Designing a helical minibinder against Albugo AlNc14C208G8854

The site on AlNc14C208G8854, a protein from Albugo, is a long, largely hydrophobic helical surface interspersed with charged and polar groups. A binder has to cover its aromatic and aliphatic side chains while accommodating those polar neighbours. All structures and binding changes described here come from computation, with nothing measured in the lab.

Target sequence: MAEYVKKARIFLDQLQSTGPTLSQEWKHLQDLLEQMDQNGQMIASVLSDAKNDSQSSQLAVVAGLLQEQDRYLTESVEVFRKLAADFKFEPHLNP

Starting binder: SKIQILKIIIEILEALADHLEDYIEILEESGSPVTPKAISKLKKKLKEVRELIPIFKPILKDKKKPKRKAEEERD

Predicted complex (target, then binder):
């Protein structure tokens, strides 16, 4: 399990005291990051096997997984941008 | 607090950028004909992730003004 996923899980516990809106955005992000990590490990595994067989259905599987990886990462970046915007529109810190 | 939340977000972004950098290397070394387009997209996303970090850091600096010297015995 990648380091960024571990950090995201710890963060969720701290958000319980800040309110449901920020916590919901973070739960969505955590799911995306976990899916991206699992998908990335699968891609690396299939690519390792494909070095020995470059013209099989494994290439089609990898291509599909790479499309899913791009989607997860794109959505994750969008959530981070929303979080950044949320903090900019709340210039005062609310404990 | 929000300061702690911002610090954790920055840490996650830094860890994600490191992960993407390593992942791009794996894809480049694979030599597969299906990875070049994905590598290009990943490099764009890595740049976007790295650009997010300084967005959050200025917010953190605005909330925490550095005005302390190294003398913490007394003020």
């Amino acid at each position: 399990m990648a380091e960024y996923v571990k950090k995201a899980r710890i963060f969720l516990d701290q958000l319980q005291s800040t309110g449901p809106t920020l916590s919901q955005e973070w739960k969505h992000l955590q799911d995306l990051l976990e899916q991206m990590d699992q998908n990335g490990q699968m891609i690396a595994s299939v690519l390792s096997d494909a070095k020995n067989d470059s013209q099989s259905s494994q290439l089609a599987v990898v291509a599909g997984l790479l499309q899913e990886q791009d989607r997860y990462l794109t959505e994750s970046v969008e959530v981070f941008r929303k979080l950044a915007a949320d903090f900019k529109f709340e210039p005062h810190l609310n404990p | 607090s929000k300061i702690q939340i911002l610090k954790i977000i920055i840490e996650i972004l830094e860890a994600l950028a490191d992960h993407l950098e390593d992942y791009i290397e794996i894809l480049e070394e694979s030599g597969s004909p299906v990875t070049p387009k994905a590598i290009s997209k990943l490099k764009k996303k890595l740049k976007e992730v790295r650009e997010l970090i300084p967005i959050f850091k200025p917010i953190l600096k605005d909330k925490k003004k550095p005005k302390r010297k190294a003398e913490e015995e007394r003020d």

The 75-residue binder lays two helices along the site. On the first, Ile5, Ile9 and Ile12 meet an aromatic cluster formed by the target's Phe11, Trp26, Phe80 and Phe87. The second runs from target Leu47 to Lys88. Each trial mutates the running best, initially this design, and is compared with it.

Once D18L+H19Y+T35F is made, the predicted interaction with the target stays about the same. On the first helix, Tyr19 keeps the histidine's contact with target Tyr4 and reaches Met36, hydrogen bonding to its backbone. Phe35, on the second, extends from target Leu47 to Leu59, Val62 and Leu66, while position 18 has no steady contact either way. Binder Ala15 and Ser30 lose contacts, possibly offsetting these gains. The starting design stays.

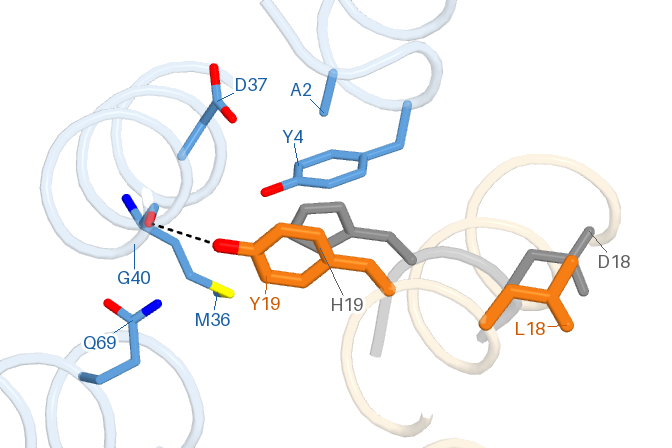
H19Y and D18L with target Tyr4, Met36 and Gln69; in close-ups, old side chains are gray, new ones orange and target residues blue. In every panel, a dashed line is a polar contact in that particular model; the text goes by what most predictions agree on, which may be fewer bonds.

For this binder, I5E+E29M is predicted to be roughly binding-neutral. Glu5 still lies against target Phe11 and Phe87 and adds Leu22, presumably through the nonpolar stem of its side chain. Met29 gives up a marginal contact with target Lys51. Neither mutation is kept.

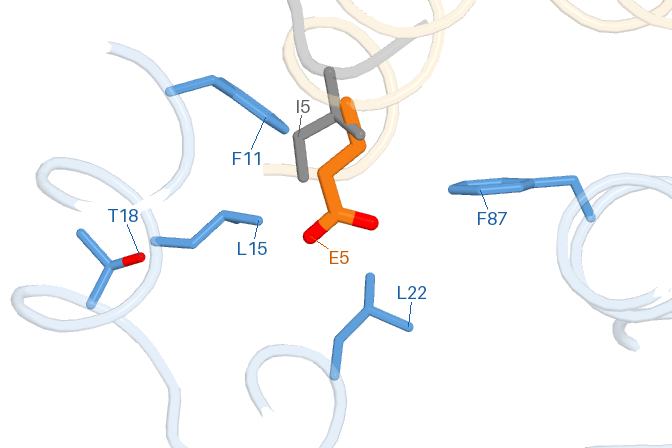
I5E with target Phe11, Leu22 and Phe87.

Predicted affinity improves after I5Y+I12V+L42I. Tyr5 retains target Phe11 and Phe87 and spreads onto Leu15, Thr18 and Leu22, a patch that plausibly suits a broad ring. The smaller Val12 keeps target Lys7, Ala8 and Trp26 but loses Phe80, and position 42 only grazes target Leu73 before and after. Tyr5 is the likeliest contributor, though it is not tested alone. All three mutations enter the running best.

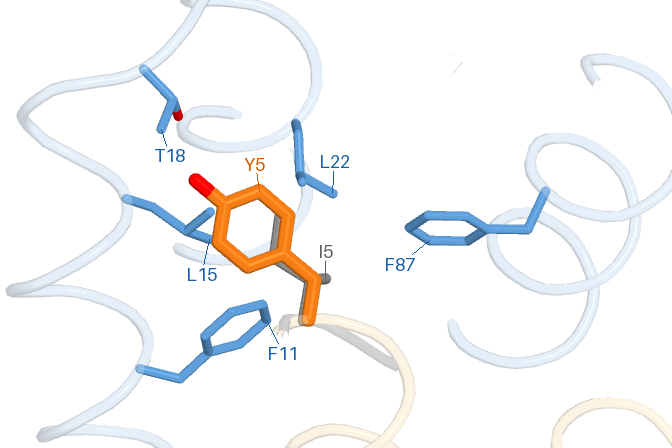
I5Y with target Phe11, Leu15, Thr18 and Leu22.

For the H19Y+Y23M+P66A variant, modelled binding affinity improves. Tyr19 packs against target Ala2, Tyr4 and Met36 and hydrogen bonds to both Gln69 and the Met36 backbone. One turn along, Met23 keeps target Gly40 but releases Ile43. Position 66 has no steady contact, although alanine generally suits a helix better than proline. H19Y was also in the neutral first trial, so any benefit may depend on its surroundings. All three are carried forward.

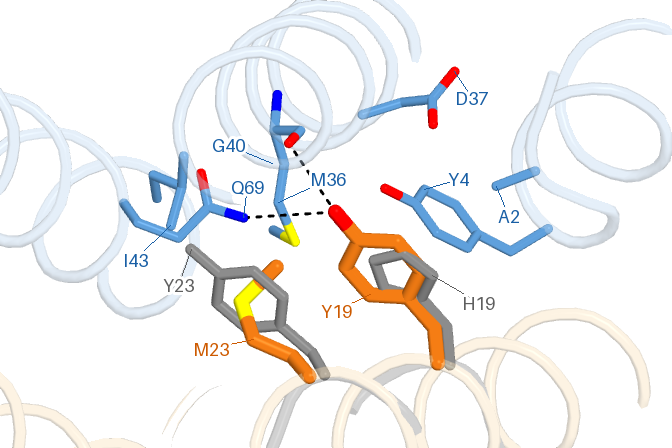
H19Y and Y23M with target Tyr4, Met36, Gly40 and Gln69.

Once E11K+V12I+M23L is made, the computed interaction is undermined. Glu11 lay against target Lys7, whereas Lys11 leaves it and merely brushes Gln14, perhaps because like charges repel. Ile12 gains target Phe11 but loses Lys7 and Trp26, and Leu23 comes off target Gly40. The running best is retained.

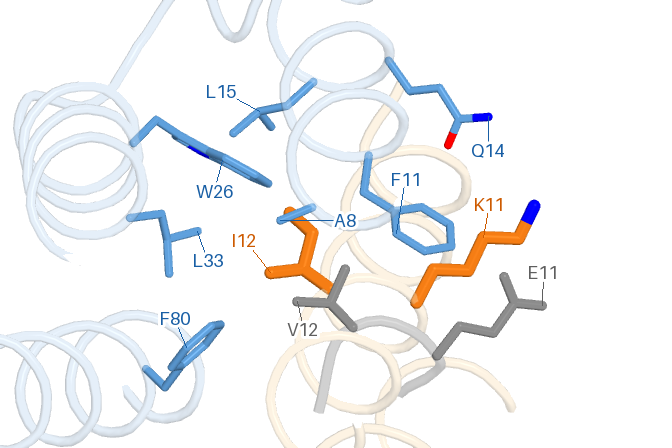
V12I and E11K with target Phe11, Gln14, Trp26 and Phe80.

For this binder, I8L+K63Y is predicted to help binding. On the second helix, Lys63 scarcely reached target Phe87 and Glu90. Tyr63 packs against both, adds Pro91, Asn94 and Pro95 in the target's terminal loop, and hydrogen bonds to the Phe87 backbone. Its ring probably gives the prolines a good surface to rest on. Leu8 adds target Ile10 to Phe11, and binder Glu11 now forms a salt bridge with target Lys7. The pair joins the running best.

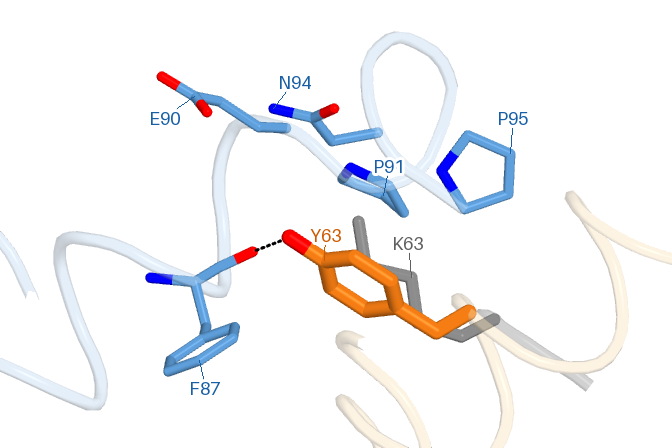
K63Y with target Phe87, Glu90, Pro91, Asn94 and Pro95.

Expected affinity is reduced after A15E+I59V+Y63F. Without the hydroxyl, Phe63 loses the backbone hydrogen bond and holds only target Pro91. The shorter Val59 keeps target Phe87 but loses Ala84 and Lys88, while Glu15 meets the same residues as alanine did. The thinner coverage at the end of the site is the likelier cause. The mutations are dropped.

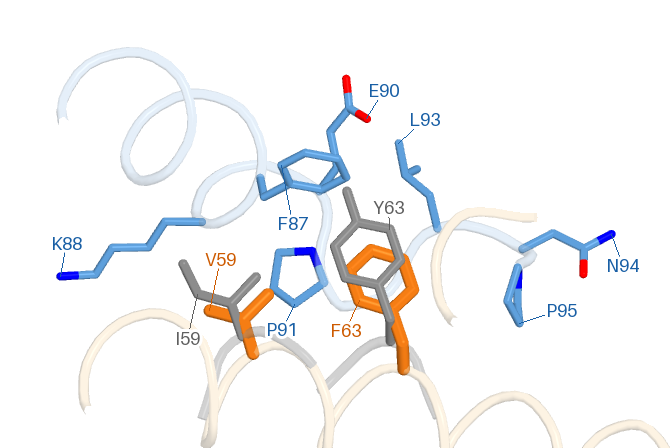
Y63F and I59V with target Phe87, Lys88 and Pro91.

For the A15G+K45R+E48I variant, predicted affinity declines. Ala15 sat against target Glu3, Tyr4 and Lys7; glycine, which also tends to destabilize helices, only skims Tyr4. On the second helix, Ile48 keeps target Val77 but cannot make glutamate's salt bridge with Arg81. Arg45 stays on target Leu73 and hydrogen bonds to Thr74, which apparently does not compensate. None is adopted.

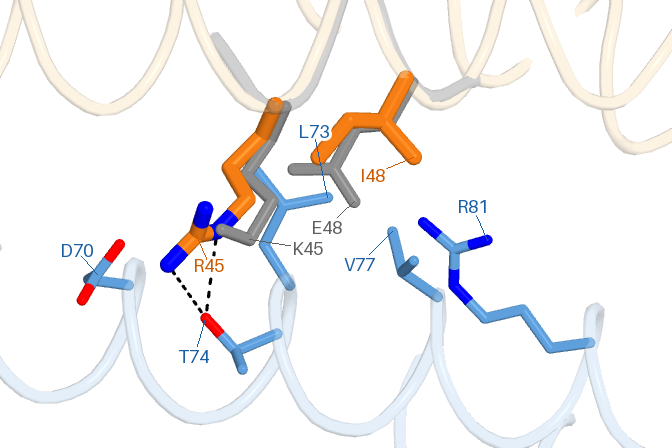
K45R and E48I with target Leu73, Thr74, Val77 and Arg81.

Once Y19F+F56R+I59F is made, the modelled interaction is severely undermined. Phe19 still packs against target Tyr4 and Met36 but loses Ala2 and both hydrogen bonds. Arg56 puts a charge where a ring covered target Leu83 and Ala84, and retains only Ala84. Phe59 makes no steady contact at all. With three sites disturbed together, the blame cannot be apportioned, and the variant is discarded.

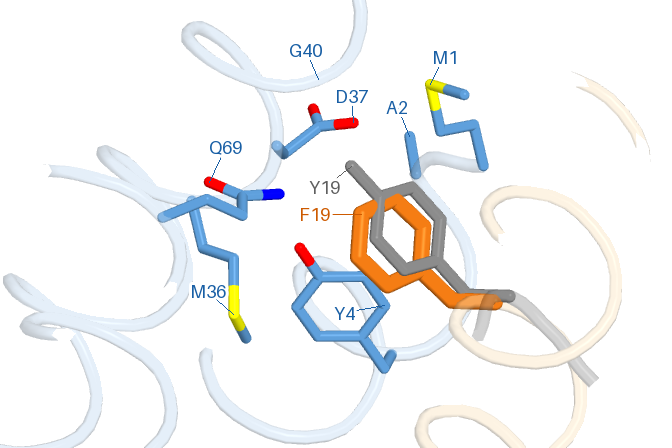
Y19F with target Ala2, Tyr4, Met36 and Gln69.

For this binder, L13F+V34I+A38V is predicted to hinder binding greatly. Phe13 stays on target Phe80 and Val38 on target Leu66, while Ile34, in the connecting loop, adds target Leu59 and Ala63 to Val62. Elsewhere, binder Tyr5 loses target Gln14 and binder Glu48 loses target Val77. These contacts hardly explain so large a drop, though crowding by three larger side chains is possible. The running best stands.

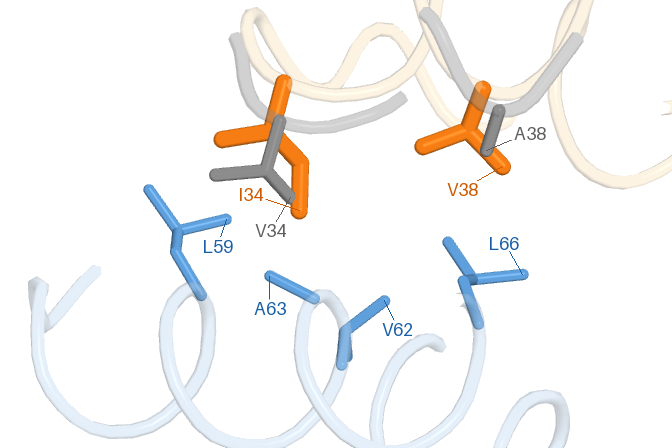
V34I and A38V with target Leu59, Val62, Ala63 and Leu66.

Computed affinity is reduced after V12I+L20I. Ile12 keeps target Lys7 and Trp26 and adds Ala8, Ile20 stays on target Leu73, and binder Met23 shifts from target Gly40 to Gln69. The contacts offer no clear cause. Isoleucine at 12 has now appeared in two unfavorable variants, which hints at a preference for valine without proving it. Both mutations are set aside.

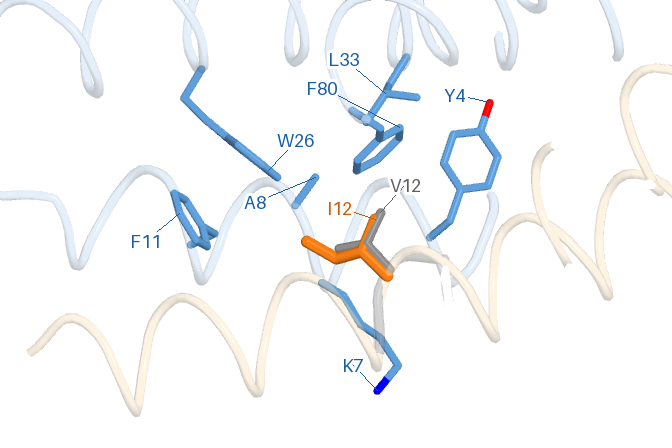
V12I with target Lys7, Ala8 and Trp26.

For the L16I+A38G+K45R variant, expected affinity declines. Ile16 trades target Tyr4 for Leu33 and Phe80, and Gly38 all but loses target Leu66. Arg45 gains a salt bridge with target Asp70 and a hydrogen bond to Thr74, but these seem to be outweighed by the altered packing or by glycine's flexibility. Nothing is carried forward.

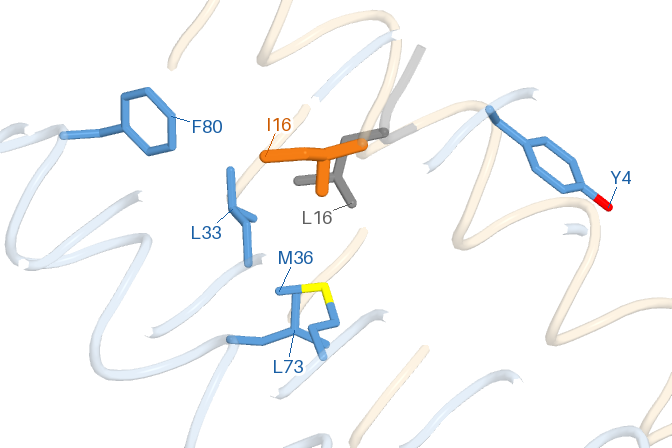
L16I with target Tyr4, Leu33 and Phe80.

Once Y5L+V49L+Y63F is made, the predicted interaction weakens. In the running best, Tyr5 also packs against target Gln14 and hydrogen bonds to its backbone; Leu5 keeps only Phe11 and Leu15. Phe63 again lacks the bond to the target Phe87 backbone and loses Asn94 and Pro95. Leu49 gains packing on target Val77 and Phe80, apparently too little to make up for the two tyrosines. The running best is unchanged.

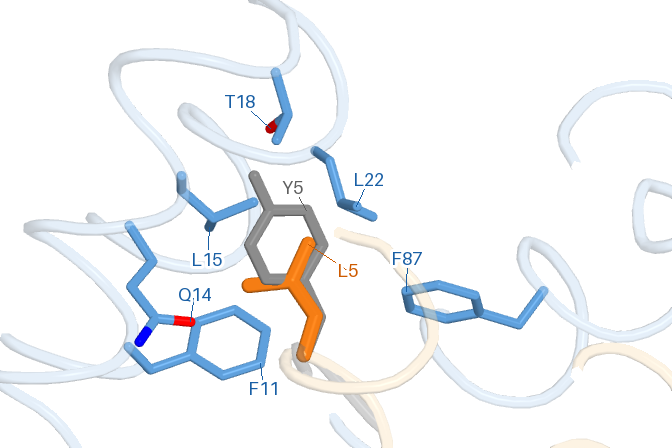
Y5L with target Phe11, Gln14, Leu15, Thr18 and Leu22.

For this binder, L8R+E11K is predicted to hinder binding. Arg8 leaves the hydrophobic Ile10 and Phe11 of the target for Trp26, and Lys11 gives up the salt bridge with target Lys7. Binder Tyr5 also loses target Phe11, Gln14 and Leu15, suggesting that the two positive charges displace this end of the helix. Neither is kept.

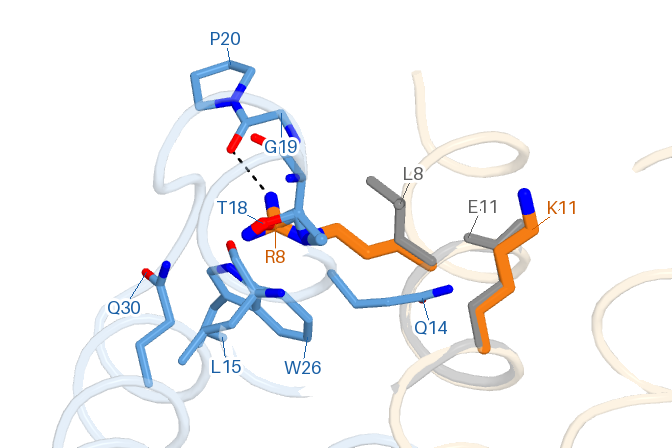
L8R and E11K with target Gln14, Leu15 and Trp26, the old binder laid onto the new pose.

Modelled affinity is reduced after Y5W+L6G+F56L. Despite its larger ring, Trp5 covers only target Phe11, Leu15 and Thr18 and makes no hydrogen bond to Gln14. Gly6 nearly loses target Phe87, on which leucine rested, and Leu56 exchanges target Leu83 for Phe87. Any of these could contribute, and all are dropped.

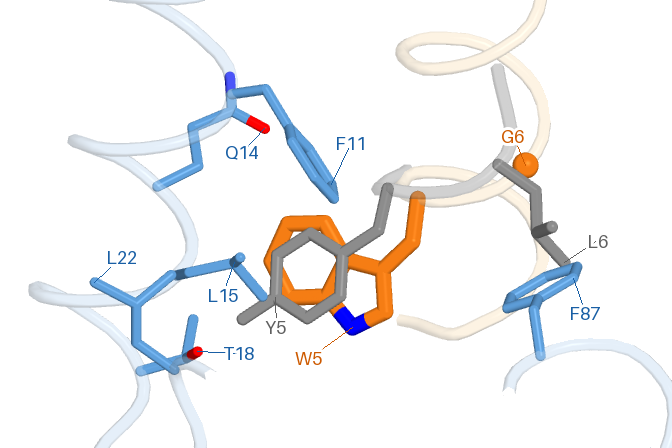
Y5W and L6G with target Phe11, Leu15, Thr18 and Phe87.

For the V12Q+S30F+I59W variant, predicted affinity declines sharply. Gln12 hydrogen bonds to target Gln30 and touches Phe80 but leaves Lys7 and Trp26. Phe30 adds target Ala50 and Leu59 to Leu47, and Trp59 keeps isoleucine's partners. Binder Ile9, however, loses target Phe11 and Phe87, so a polar group in the aromatic cluster, or the added bulk, may unseat the first helix. The variant is discarded.

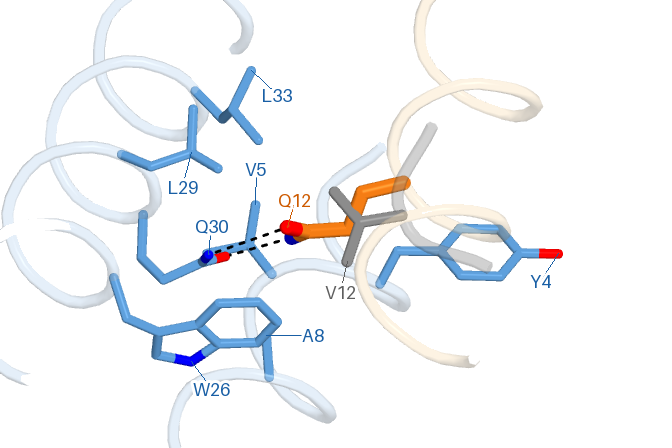
V12Q with target Trp26, Gln30 and Leu33.

Once I9P+A38G is made, the computed interaction is undermined. Ile9 touched all four rings of the target's aromatic cluster, whereas Pro9 keeps only Phe11 and Phe87. Gly38 again pulls away from target Leu66. Both substitutions also tend to disrupt helices, which may add to the cost. Neither is adopted.

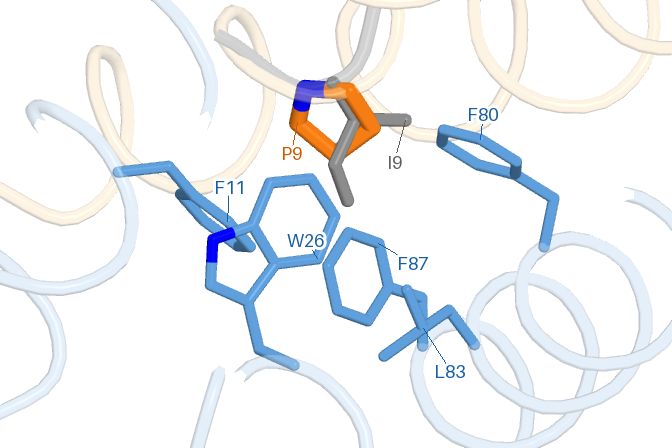
I9P with target Phe11, Trp26, Phe80 and Phe87.

The best design overall is the one from the sixth trial, carrying I5Y+I8L+I12V+H19Y+Y23M+L42I+K63Y+P66A. It is predicted to bind far better than the start, and its interface is modelled with confidence.

Final binder: SKIQYLKLIIEVLEALADYLEDMIEILEESGSPVTPKAISKIKKKLKEVRELIPIFKPILKDYKKAKRKAEEERD

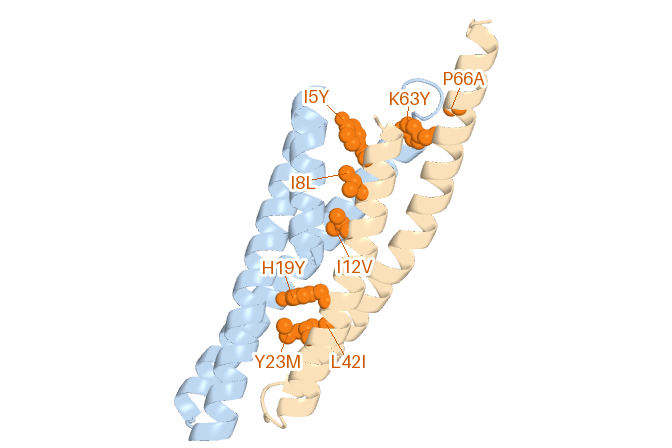
The final complex, with the target pale blue, the binder pale orange and side chains that differ from the start as orange spheres.

The predictions favor an aliphatic core on the binder's first helix: Leu6, Leu8, Ile9, Val12 and Leu13 against the target's Phe11, Trp26, Phe80 and Phe87, with Ala15 and Leu16 on target Tyr4. They favor tyrosines at binder positions 5, 19 and 63, each combining ring packing with a hydrogen bond to the target backbone, at Gln14, Met36 and Phe87 respectively. On the second helix they favor keeping Ala38 on target Leu66, and hydrophobic Phe56 and Ile59 along target Leu83 to Lys88. Glutamates at binder positions 11 and 48 complement target Lys7 and Arg81.

Every trial changes several residues, so these preferences are inferences. With that caveat, the predictions argue against positive charge at binder positions 8, 11 and 56, a polar side chain at 12, glycine or proline at helical contact positions, and phenylalanine in place of Tyr19 or Tyr63. They also caution against extra bulk at 13, 38 and 59, where the favored design keeps leucine, alanine and isoleucine.